Researcher: The target is DenA endonuclease II, with this sequence: MSDLTKFGFKKMCDLSLDKEGKIDRSFVKPKQMTFVLYAFVVNGVVHYIGKTNDLWKRFDTYRNSKNWKNAFVSNQIKTDLLEKTIAKTGVELYVKECPTFFIGSNSKAITVTSMHLEEPKVIKHFNPEWNKHYAKYQRAVPKSY

The starting minibinder is: MSFKIFKEGVKKAIKIVKRIFEATPPTVSLSDVKIYLRYKLIKAIEESDNPKEKLYYLAMLEAVEEIQ

Folding the sequences together gives this model.
């Protein structure tokens, strides 16, 4: 059992590839899982910690970044590794909905989420191999979410 | 609504945020929340083209800085 449960993560699914060999995202709908941390678990070991404002949209990137003219190389590298790992060993997806509040009124409300503050702490705790690996490619290009 | 009443509302909201974030592992402190909000509000002020909107975010920022 990973320490992920202690941090409020719950298993969402086992990731799979569809008929086209793309990562299947039917496990989630748009705006269903917002302001979340997510974890890729391989053979009981946390391999990656990420964050996103919308999990469905993030997995759109994992499905389609190879086809985008302007896609960041880091997204393509992440997608390739994830696809290979799903096919060979399997990947479990865990998700944590981070506490999030909207302060103010209407369109000018400011979002206050723990997501951005929790992520580095969770990464430090697990020191995941894929996070270390991807850090080599981030110096000149902002991380995609 | 007056800026004083608005700022007190923002402070109350942030105190609730503080309680939830401090109780949720991994724990996030009020200091971390204030640093995050300061950055976000300064960015919102800089990116706004509307003077009234800038004043709105400035009032929020003042409220954030006044919390102990």
């Amino acid at each position: 059992m990973s320490d992920l449960t202690k941090f409020g993560f719950k298993k969402m699914c086992d990731l799979s590839l569809d008929k086209e060999g793309k990562i299947d995202r039917s496990f989630v709908k748009p705006k269903q899982m917002t302001f979340v941390l997510y974890a890729f678990v391989v053979n009981g070991v946390v391999h990656y910690i990420g964050k996103t404002n919308d999990l469905w949209k993030r997995f759109d990137t994992y499905r389609n970044s190879k086809n985008w003219k302007n896609a960041f190389v880091s997204n393509q590298i992440k997608t390739d590794l994830l696809e290979k790992t799903i096919a060979k060993t399997g990947v479990e997806l865990y998700v944590k909905e981070c506490p999030t509040f909207f302060i103010g009124s209407n369109s000018k409300a400011i979002t206050v989420t723990s997501m951005h503050l929790e992520e580095p702490k969770v990464i430090k705790h697990f020191n995941p191999e894929w996070n270390k690996h991807y850090a080599k490619y981030q110096r000149a290009v902002p991380k995609s979410y | 609504m007056s800026f004083k009443i608005f700022k007190e509302g923002v402070k109350k909201a942030i105190k609730i945020v503080k309680r939830i974030f401090e109780a949720t592992p991994p724990t996030v402190s009020l200091s971390d929340v204030k640093i995050y909000l300061r950055y976000k509000l300064i960015k919102a002020i800089e990116e706004s083209d509307n003077p009234k909107e800038k004043l709105y975010y400035l009032a929020m920022l003042e409220a954030v800085e006044e919390i102990q």

Modeller: All structures and binding changes here are computed predictions, not laboratory measurements.

Researcher: Binder Tyr36, in helix 2, lies against target Val112, His116 and Leu117 and hydrogen bonds to the backbone of target Thr111. What is the net effect of Tyr36His on binding?

Modeller: A large predicted loss, so the starting design remains the parent. Histidine keeps only target Leu117, and the binder shifts, bringing its Tyr57 against target Ile103. The smaller, more polar ring probably cannot cover this largely nonpolar patch or reach the backbone.

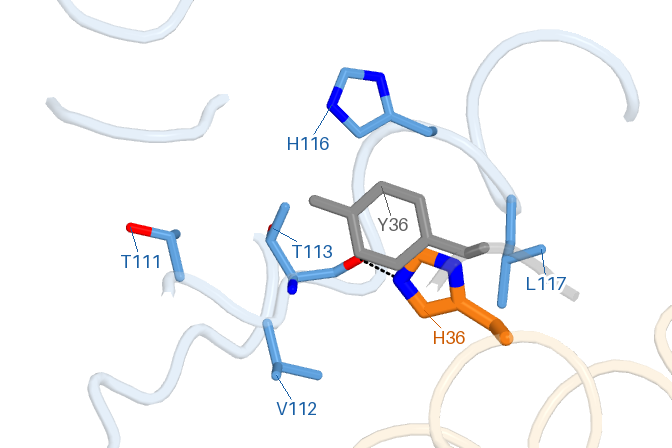
Tyr36His near target Thr111, Val112, His116 and Leu117, with the old side chain gray, the new one orange and target residues blue. In every panel, a dashed line is a polar contact in that particular model; the description keeps to bonds found in a majority of the models.

Researcher: Binder Thr24 in helix 1 and Leu55 in helix 3 have no consistent target contact. Is binding diminished in the Thr24Ser/Leu55Ala variant?

Modeller: No, it is predicted to be about the same, and the parent stays. Neither new residue engages the target, which may explain why trimming them is tolerated.

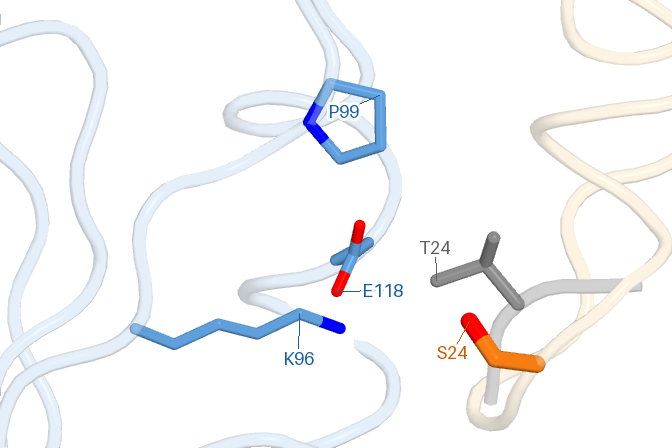
Thr24Ser near target Lys96, Pro99 and Glu118.

Researcher: Binder Val28, in the loop after helix 1, touches target Leu117. Is Val28Ile expected to increase affinity?

Modeller: Yes, an increase is expected, and this variant becomes the parent. Isoleucine keeps target Leu117 and reaches target Ser114, while binder Phe21 also gains contact with that leucine. The extra carbon plausibly fills space while preserving the branched, nonpolar shape.

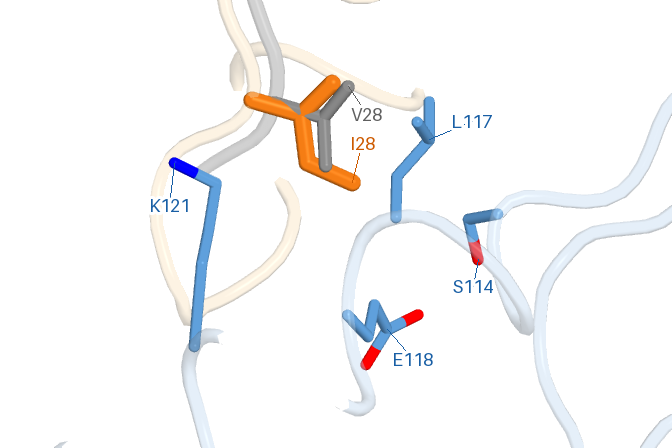
Val28Ile near target Ser114, Leu117, Glu118 and Lys121.

Researcher: Binder Ile20, in helix 1, rests on target Pro99 and Phe101. In the binder's loop, Pro25 touches target Phe7 and hydrogen bonds through its backbone to target Lys96. What is the net effect of Ile20Val/Pro25Asn?

Modeller: A predicted gain, so both join Val28Ile in the parent. Valine keeps the same partners, and asparagine meets target Glu118. Binder Thr24 now hydrogen bonds to target Lys96, and the backbone of binder Thr27 to target Lys121, although binder Pro26 loses some packing. Removing a rigid proline may let the loop settle against these lysines, but neither substitution can be credited alone.

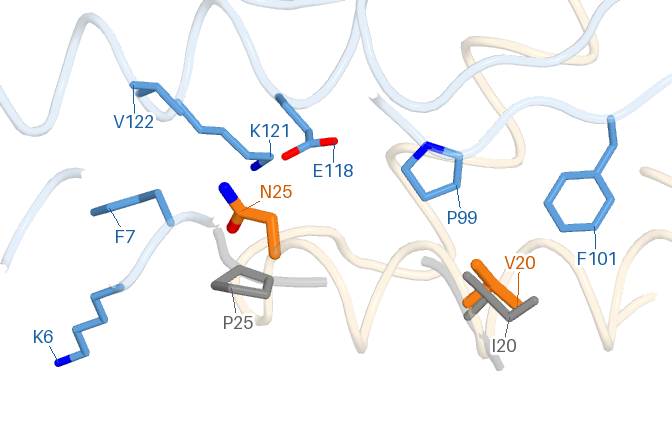
Ile20Val/Pro25Asn near target Phe7, Pro99, Phe101, Glu118 and Lys121.

Researcher: Binder Tyr57, in helix 3, touches target Lys108 and hydrogen bonds to its backbone. Is binding diminished by Tyr57Glu?

Modeller: No, modelled binding holds level, and the parent is kept. The glutamate forms a salt bridge with target Lys108 while binder Glu53 loses its own, so the charge pairing seems merely to move.

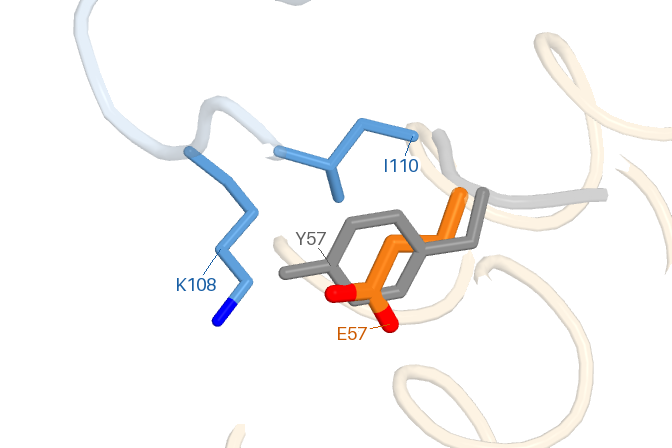
Tyr57Glu near target Lys108 and Ile110.

Researcher: Binder Phe21, in helix 1, nestles among target Pro99, Phe101, Val112, Thr113, Ser114 and Leu117. Binder Tyr39, in helix 2, touches target Tyr145 and hydrogen bonds to the backbone of target Lys143. Is Phe21Tyr/Tyr39Trp expected to increase affinity?

Modeller: No, a large decrease is expected, and the pair is dropped. Tyr21 keeps the packing and adds hydrogen bonds to the target backbone from Val112 to Ser114, while Trp39 disengages. Burying a hydroxyl may cost more than those bonds repay, or losing the Tyr39 contacts may be responsible.

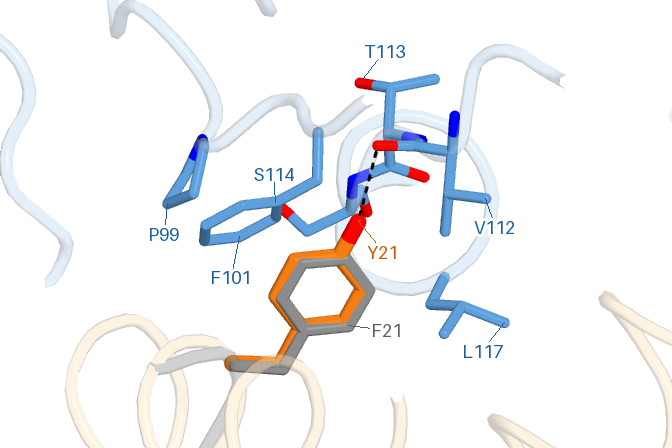
Phe21Tyr near target Pro99, Phe101, Val112, Ser114 and Leu117.

Researcher: Binder Leu41, in helix 2, leans on target Ile110. What does Leu41Val do to binding overall?

Modeller: No net effect is predicted, so leucine stays. The shorter valine only grazes target Ile110, suggesting that this contact contributes little.

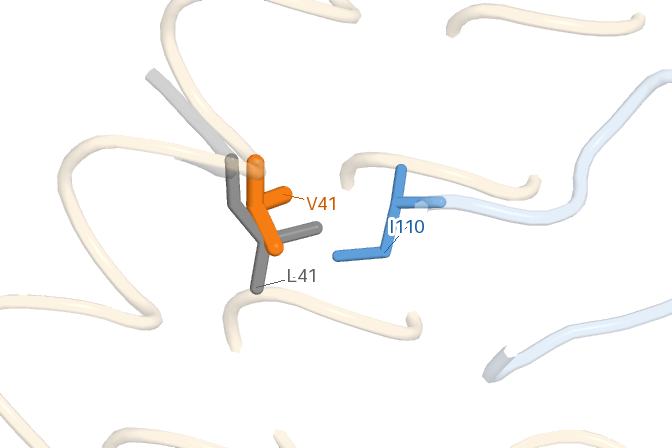
Leu41Val near target Ile110.

Researcher: Binder Ala44, also in helix 2, just brushes target Ile110. Does Ala44Ile weaken binding?

Modeller: No, predicted binding is much the same, and alanine is retained. Isoleucine still hardly reaches the target, so the added bulk apparently buries little surface.

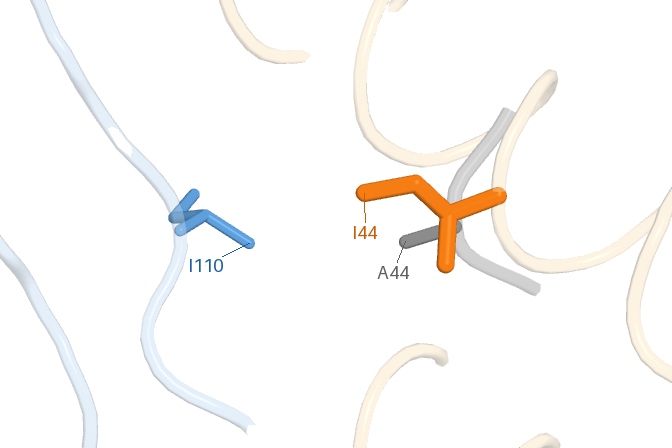
Ala44Ile near target Ile110.

Researcher: In the parent, binder Tyr36 touches target Val112, His116, Leu117 and Tyr145 and hydrogen bonds to the backbone of target Thr113. Binder Met60, in helix 3, covers target Ile103, Gly104 and Ile110. Should Tyr36Leu/Met60Lys raise affinity?

Modeller: No, a decrease is expected, and neither is kept. Leucine loses target His116 and the hydrogen bond, while lysine only skims target Ile103. Both could hurt, since leucine lacks tyrosine's reach and hydroxyl, and a charge is poorly suited to a surface of isoleucines.

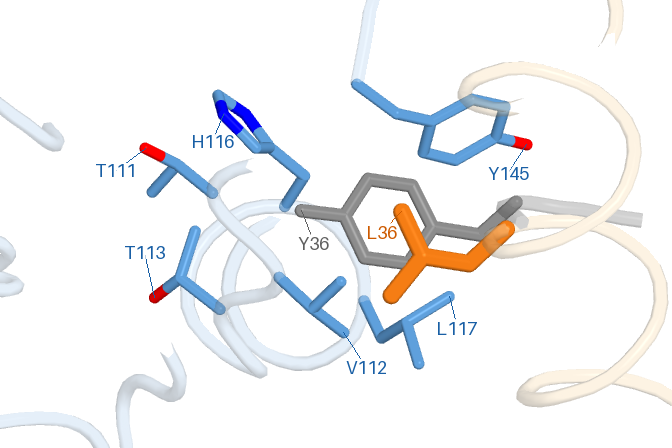
Tyr36Leu near target Val112, Thr113, His116, Leu117 and Tyr145.

Researcher: Binder Glu53, in helix 3, forms a salt bridge with target Lys108. What is the net effect of Glu53Arg?

Modeller: Essentially none is predicted, and the parent stands. Arginine still touches target Lys108, without the bridge. That pairing may be worth little because water competes for both charges.

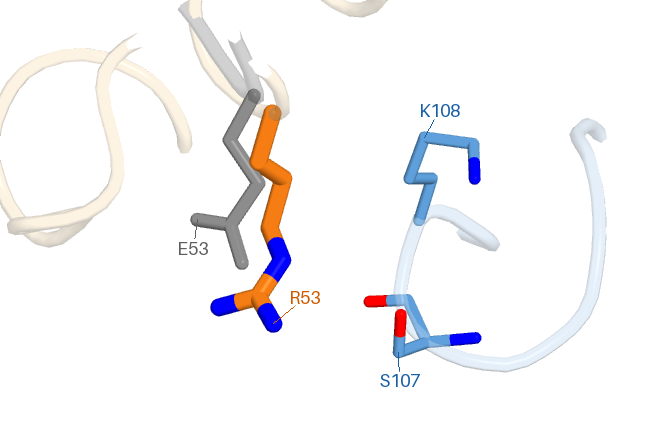
Glu53Arg near target Ser107 and Lys108.

Researcher: Binder Ala13, in helix 1, touches target Ile103, and binder Lys40, in helix 2, hydrogen bonds to the backbone of target Thr111. Is binding diminished in the Ala13Arg/Lys40Gly variant?

Modeller: Yes, it is predicted to weaken, so the pair is set aside. Arginine keeps target Ile103 and bonds to the backbone of target Phe102, but glycine makes no lasting contact. The lost lysine bond and glycine's tendency to loosen helices are plausible causes, though arginine may contribute.

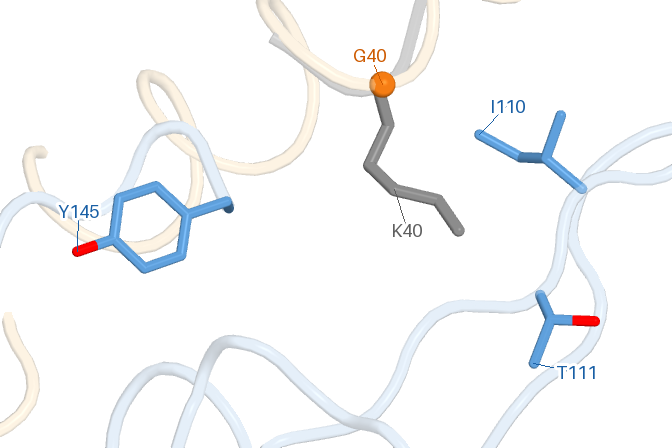
Lys40Gly near target Ile110, Thr111 and Tyr145.

Researcher: Binder Phe6, in helix 1, touches target Gly104, and binder Leu37, in helix 2, touches target Val112. Is Phe6Tyr/Leu37Arg expected to increase affinity?

Modeller: No, a steep decrease is expected, and the parent stays. The binder cannot be placed reliably, so there are no new contacts to interpret. Pressing a charged arginine against target Val112 is a reasonable suspect, but its effect is not isolated.

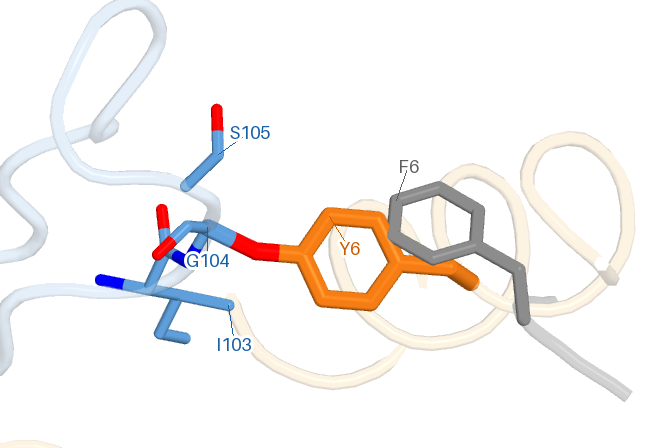
Phe6Tyr near target Ile103, Gly104 and Ser105.

Researcher: Binder Leu58, in helix 3, has no regular partner on the target. What is the net result of Leu58Ile?

Modeller: No real change in computed binding, and leucine remains. Isoleucine also stays off the target, as seems natural for a conservative substitution outside the interface.

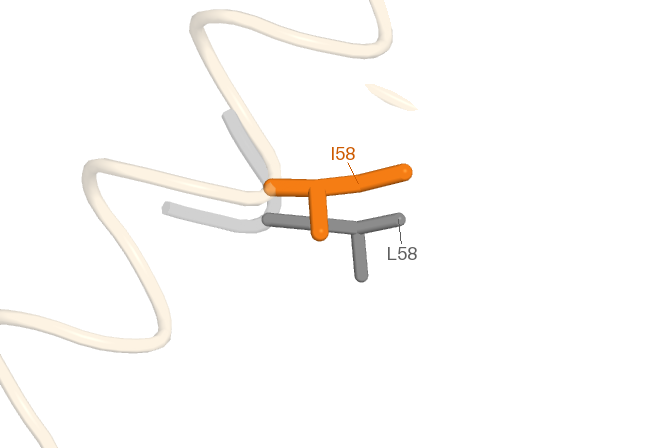
Leu58Ile, with no target residue close enough to be drawn.

Researcher: Does Ala44Asn, where the binder's alanine just brushes target Ile110, diminish binding?

Modeller: No, it is modelled as about equal, and the parent is unchanged. Asparagine makes the same marginal contact. With polar and nonpolar replacements both tolerated, this position probably lies at the rim.

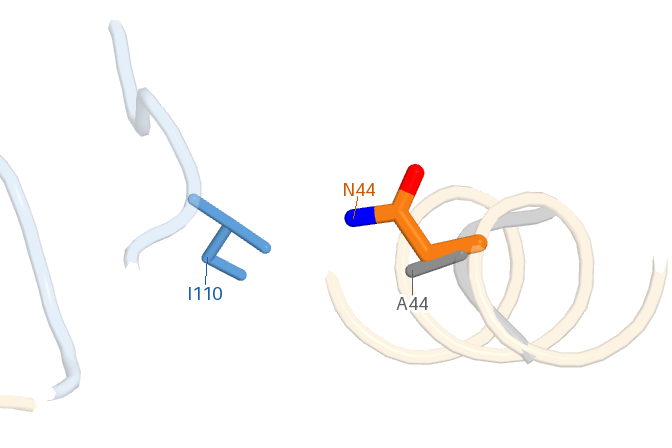
Ala44Asn near target Ile110.

Researcher: Binder Leu41 still rests on target Ile110. Is Leu41Met expected to improve affinity?

Modeller: No, no change is expected, so it is not adopted. Methionine keeps that contact, apparently serving as an equivalent nonpolar side chain.

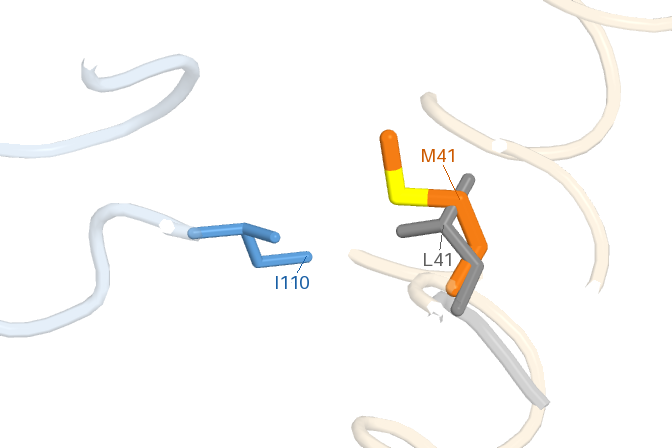
Leu41Met near target Ile110.

Researcher: Binder Ala13 touches target Ile103, and binder Phe21 fills the site lined by target Pro99, Phe101, Val112 and Leu117. What is the net effect of Ala13Tyr/Phe21Thr?

Modeller: A large predicted loss, and both are discarded. Tyr13 spreads over target Phe101, Phe102 and Ile103 and adds a hydrogen bond, but Thr21 touches only target Ser114 and Glu118. Emptying the nonpolar site probably outweighs those gains, although the tyrosine could also do harm.

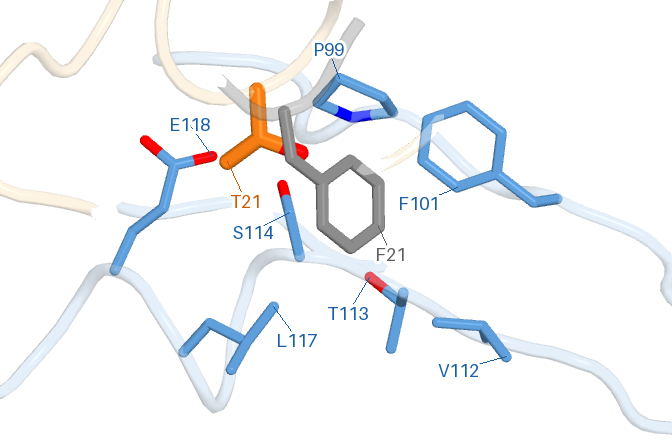
Phe21Thr near target Pro99, Phe101, Ser114, Leu117 and Glu118.

Researcher: Is binding diminished by Leu41Phe, at the binder leucine that meets target Ile110?

Modeller: No, the prediction is about level, and leucine is kept. Phenylalanine and binder Ala44 both contact target Ile110, while binder Met60 loses target Ile103 and Ile110. The ring seems to redistribute packing without improving it.

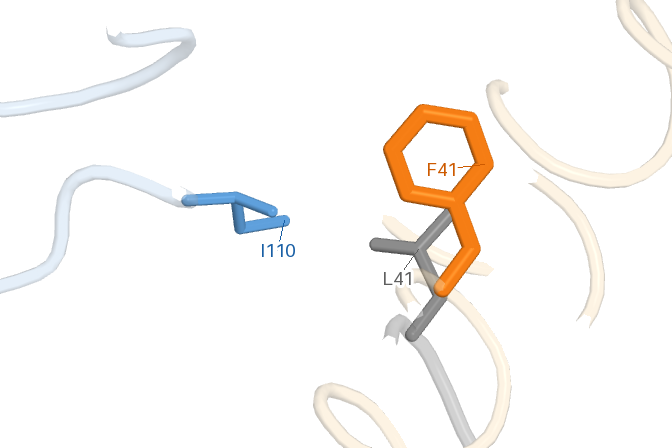
Leu41Phe near target Ile110.

Researcher: Binder Phe21 and Tyr36 share target Val112 and Leu117 among their partners. Is Phe21Leu/Tyr36His expected to increase affinity?

Modeller: No, a large decrease is expected, so the parent stands. No dependable arrangement of the complex emerges. Tyr36His alone is already very unfavorable in the starting design and may suffice here, leaving the leucine's share unknown.

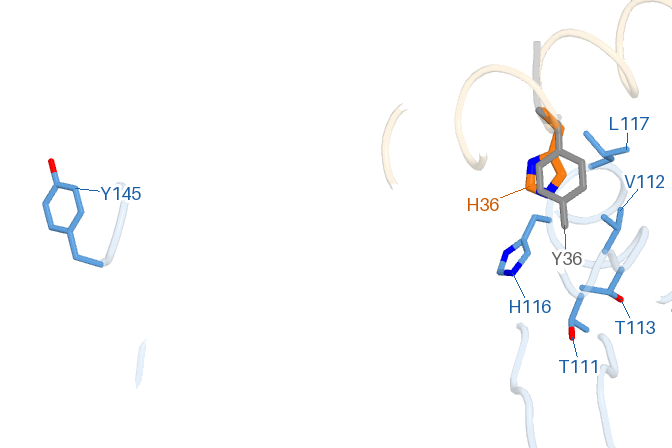
Tyr36His near target Val112, Thr113, His116, Leu117 and Tyr145.

Researcher: Binder Thr24 hydrogen bonds to target Lys96 and touches target Pro99 and Glu118, while binder Tyr36 covers the patch around target His116. What is the net effect of Thr24Val/Tyr36Ala?

Modeller: A large loss is predicted, and neither is carried forward. Valine keeps the packing but loses the bonds to target Lys96, and alanine no longer engages the target. Removing the ring fits the losses in the other Tyr36 variants, though the missing threonine bonds may add to this one.

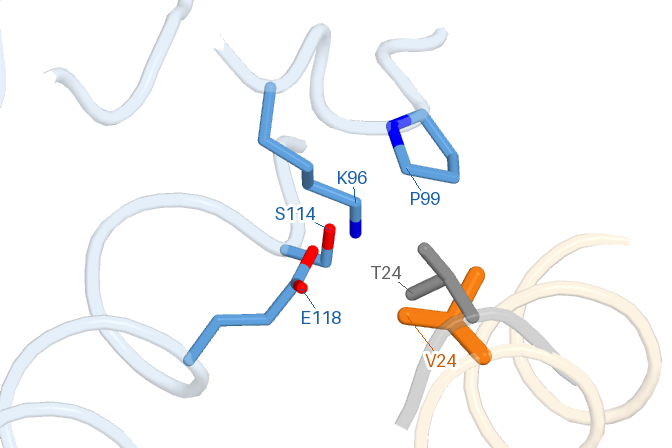
Thr24Val near target Lys96, Pro99, Ser114 and Glu118.

Researcher: Which design is best overall?

Modeller: The Ile20Val/Pro25Asn/Val28Ile variant, which has a confidently modelled interface and is predicted to bind better than the start. Its sequence is: MSFKIFKEGVKKAIKIVKRVFEATNPTISLSDVKIYLRYKLIKAIEESDNPKEKLYYLAMLEAVEEIQ

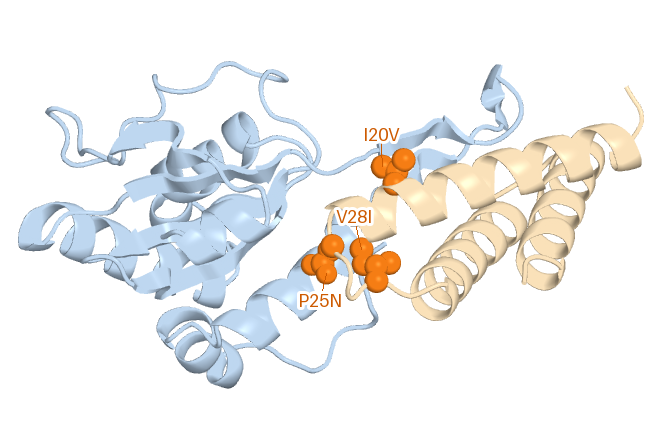
The whole final complex, with the target pale blue, the binder pale orange and the Ile20Val/Pro25Asn/Val28Ile side chains as orange spheres.

Researcher: What does this target want from a binder?

Modeller: The predictions favor an aromatic core, with binder Phe21 against target Pro99 and Phe101, binder Tyr36 reaching target His116 and the nearby backbone, and both covering target Val112 and Leu117. Every variant replacing either loses predicted binding, though only Tyr36 is changed alone. Beside that core they favor isoleucine at binder position 28, and Val20 together with Asn25, a pairing accompanied by new hydrogen bonds to target Lys96 and Lys121.

On the less direct evidence of paired substitutions, they also favor keeping binder Leu37 and Met60 nonpolar and retaining the hydrogen bonds of binder Thr24, Tyr39 and Lys40. They argue against shrinking the core rings, adding a hydroxyl at binder position 21, placing charges against nonpolar target residues, or putting glycine at binder position 40. The substitutions at binder positions 41, 44, 53, 55, 57 and 58 make little predicted difference, so the more promising region is the end of helix 1 and the loop that follows it.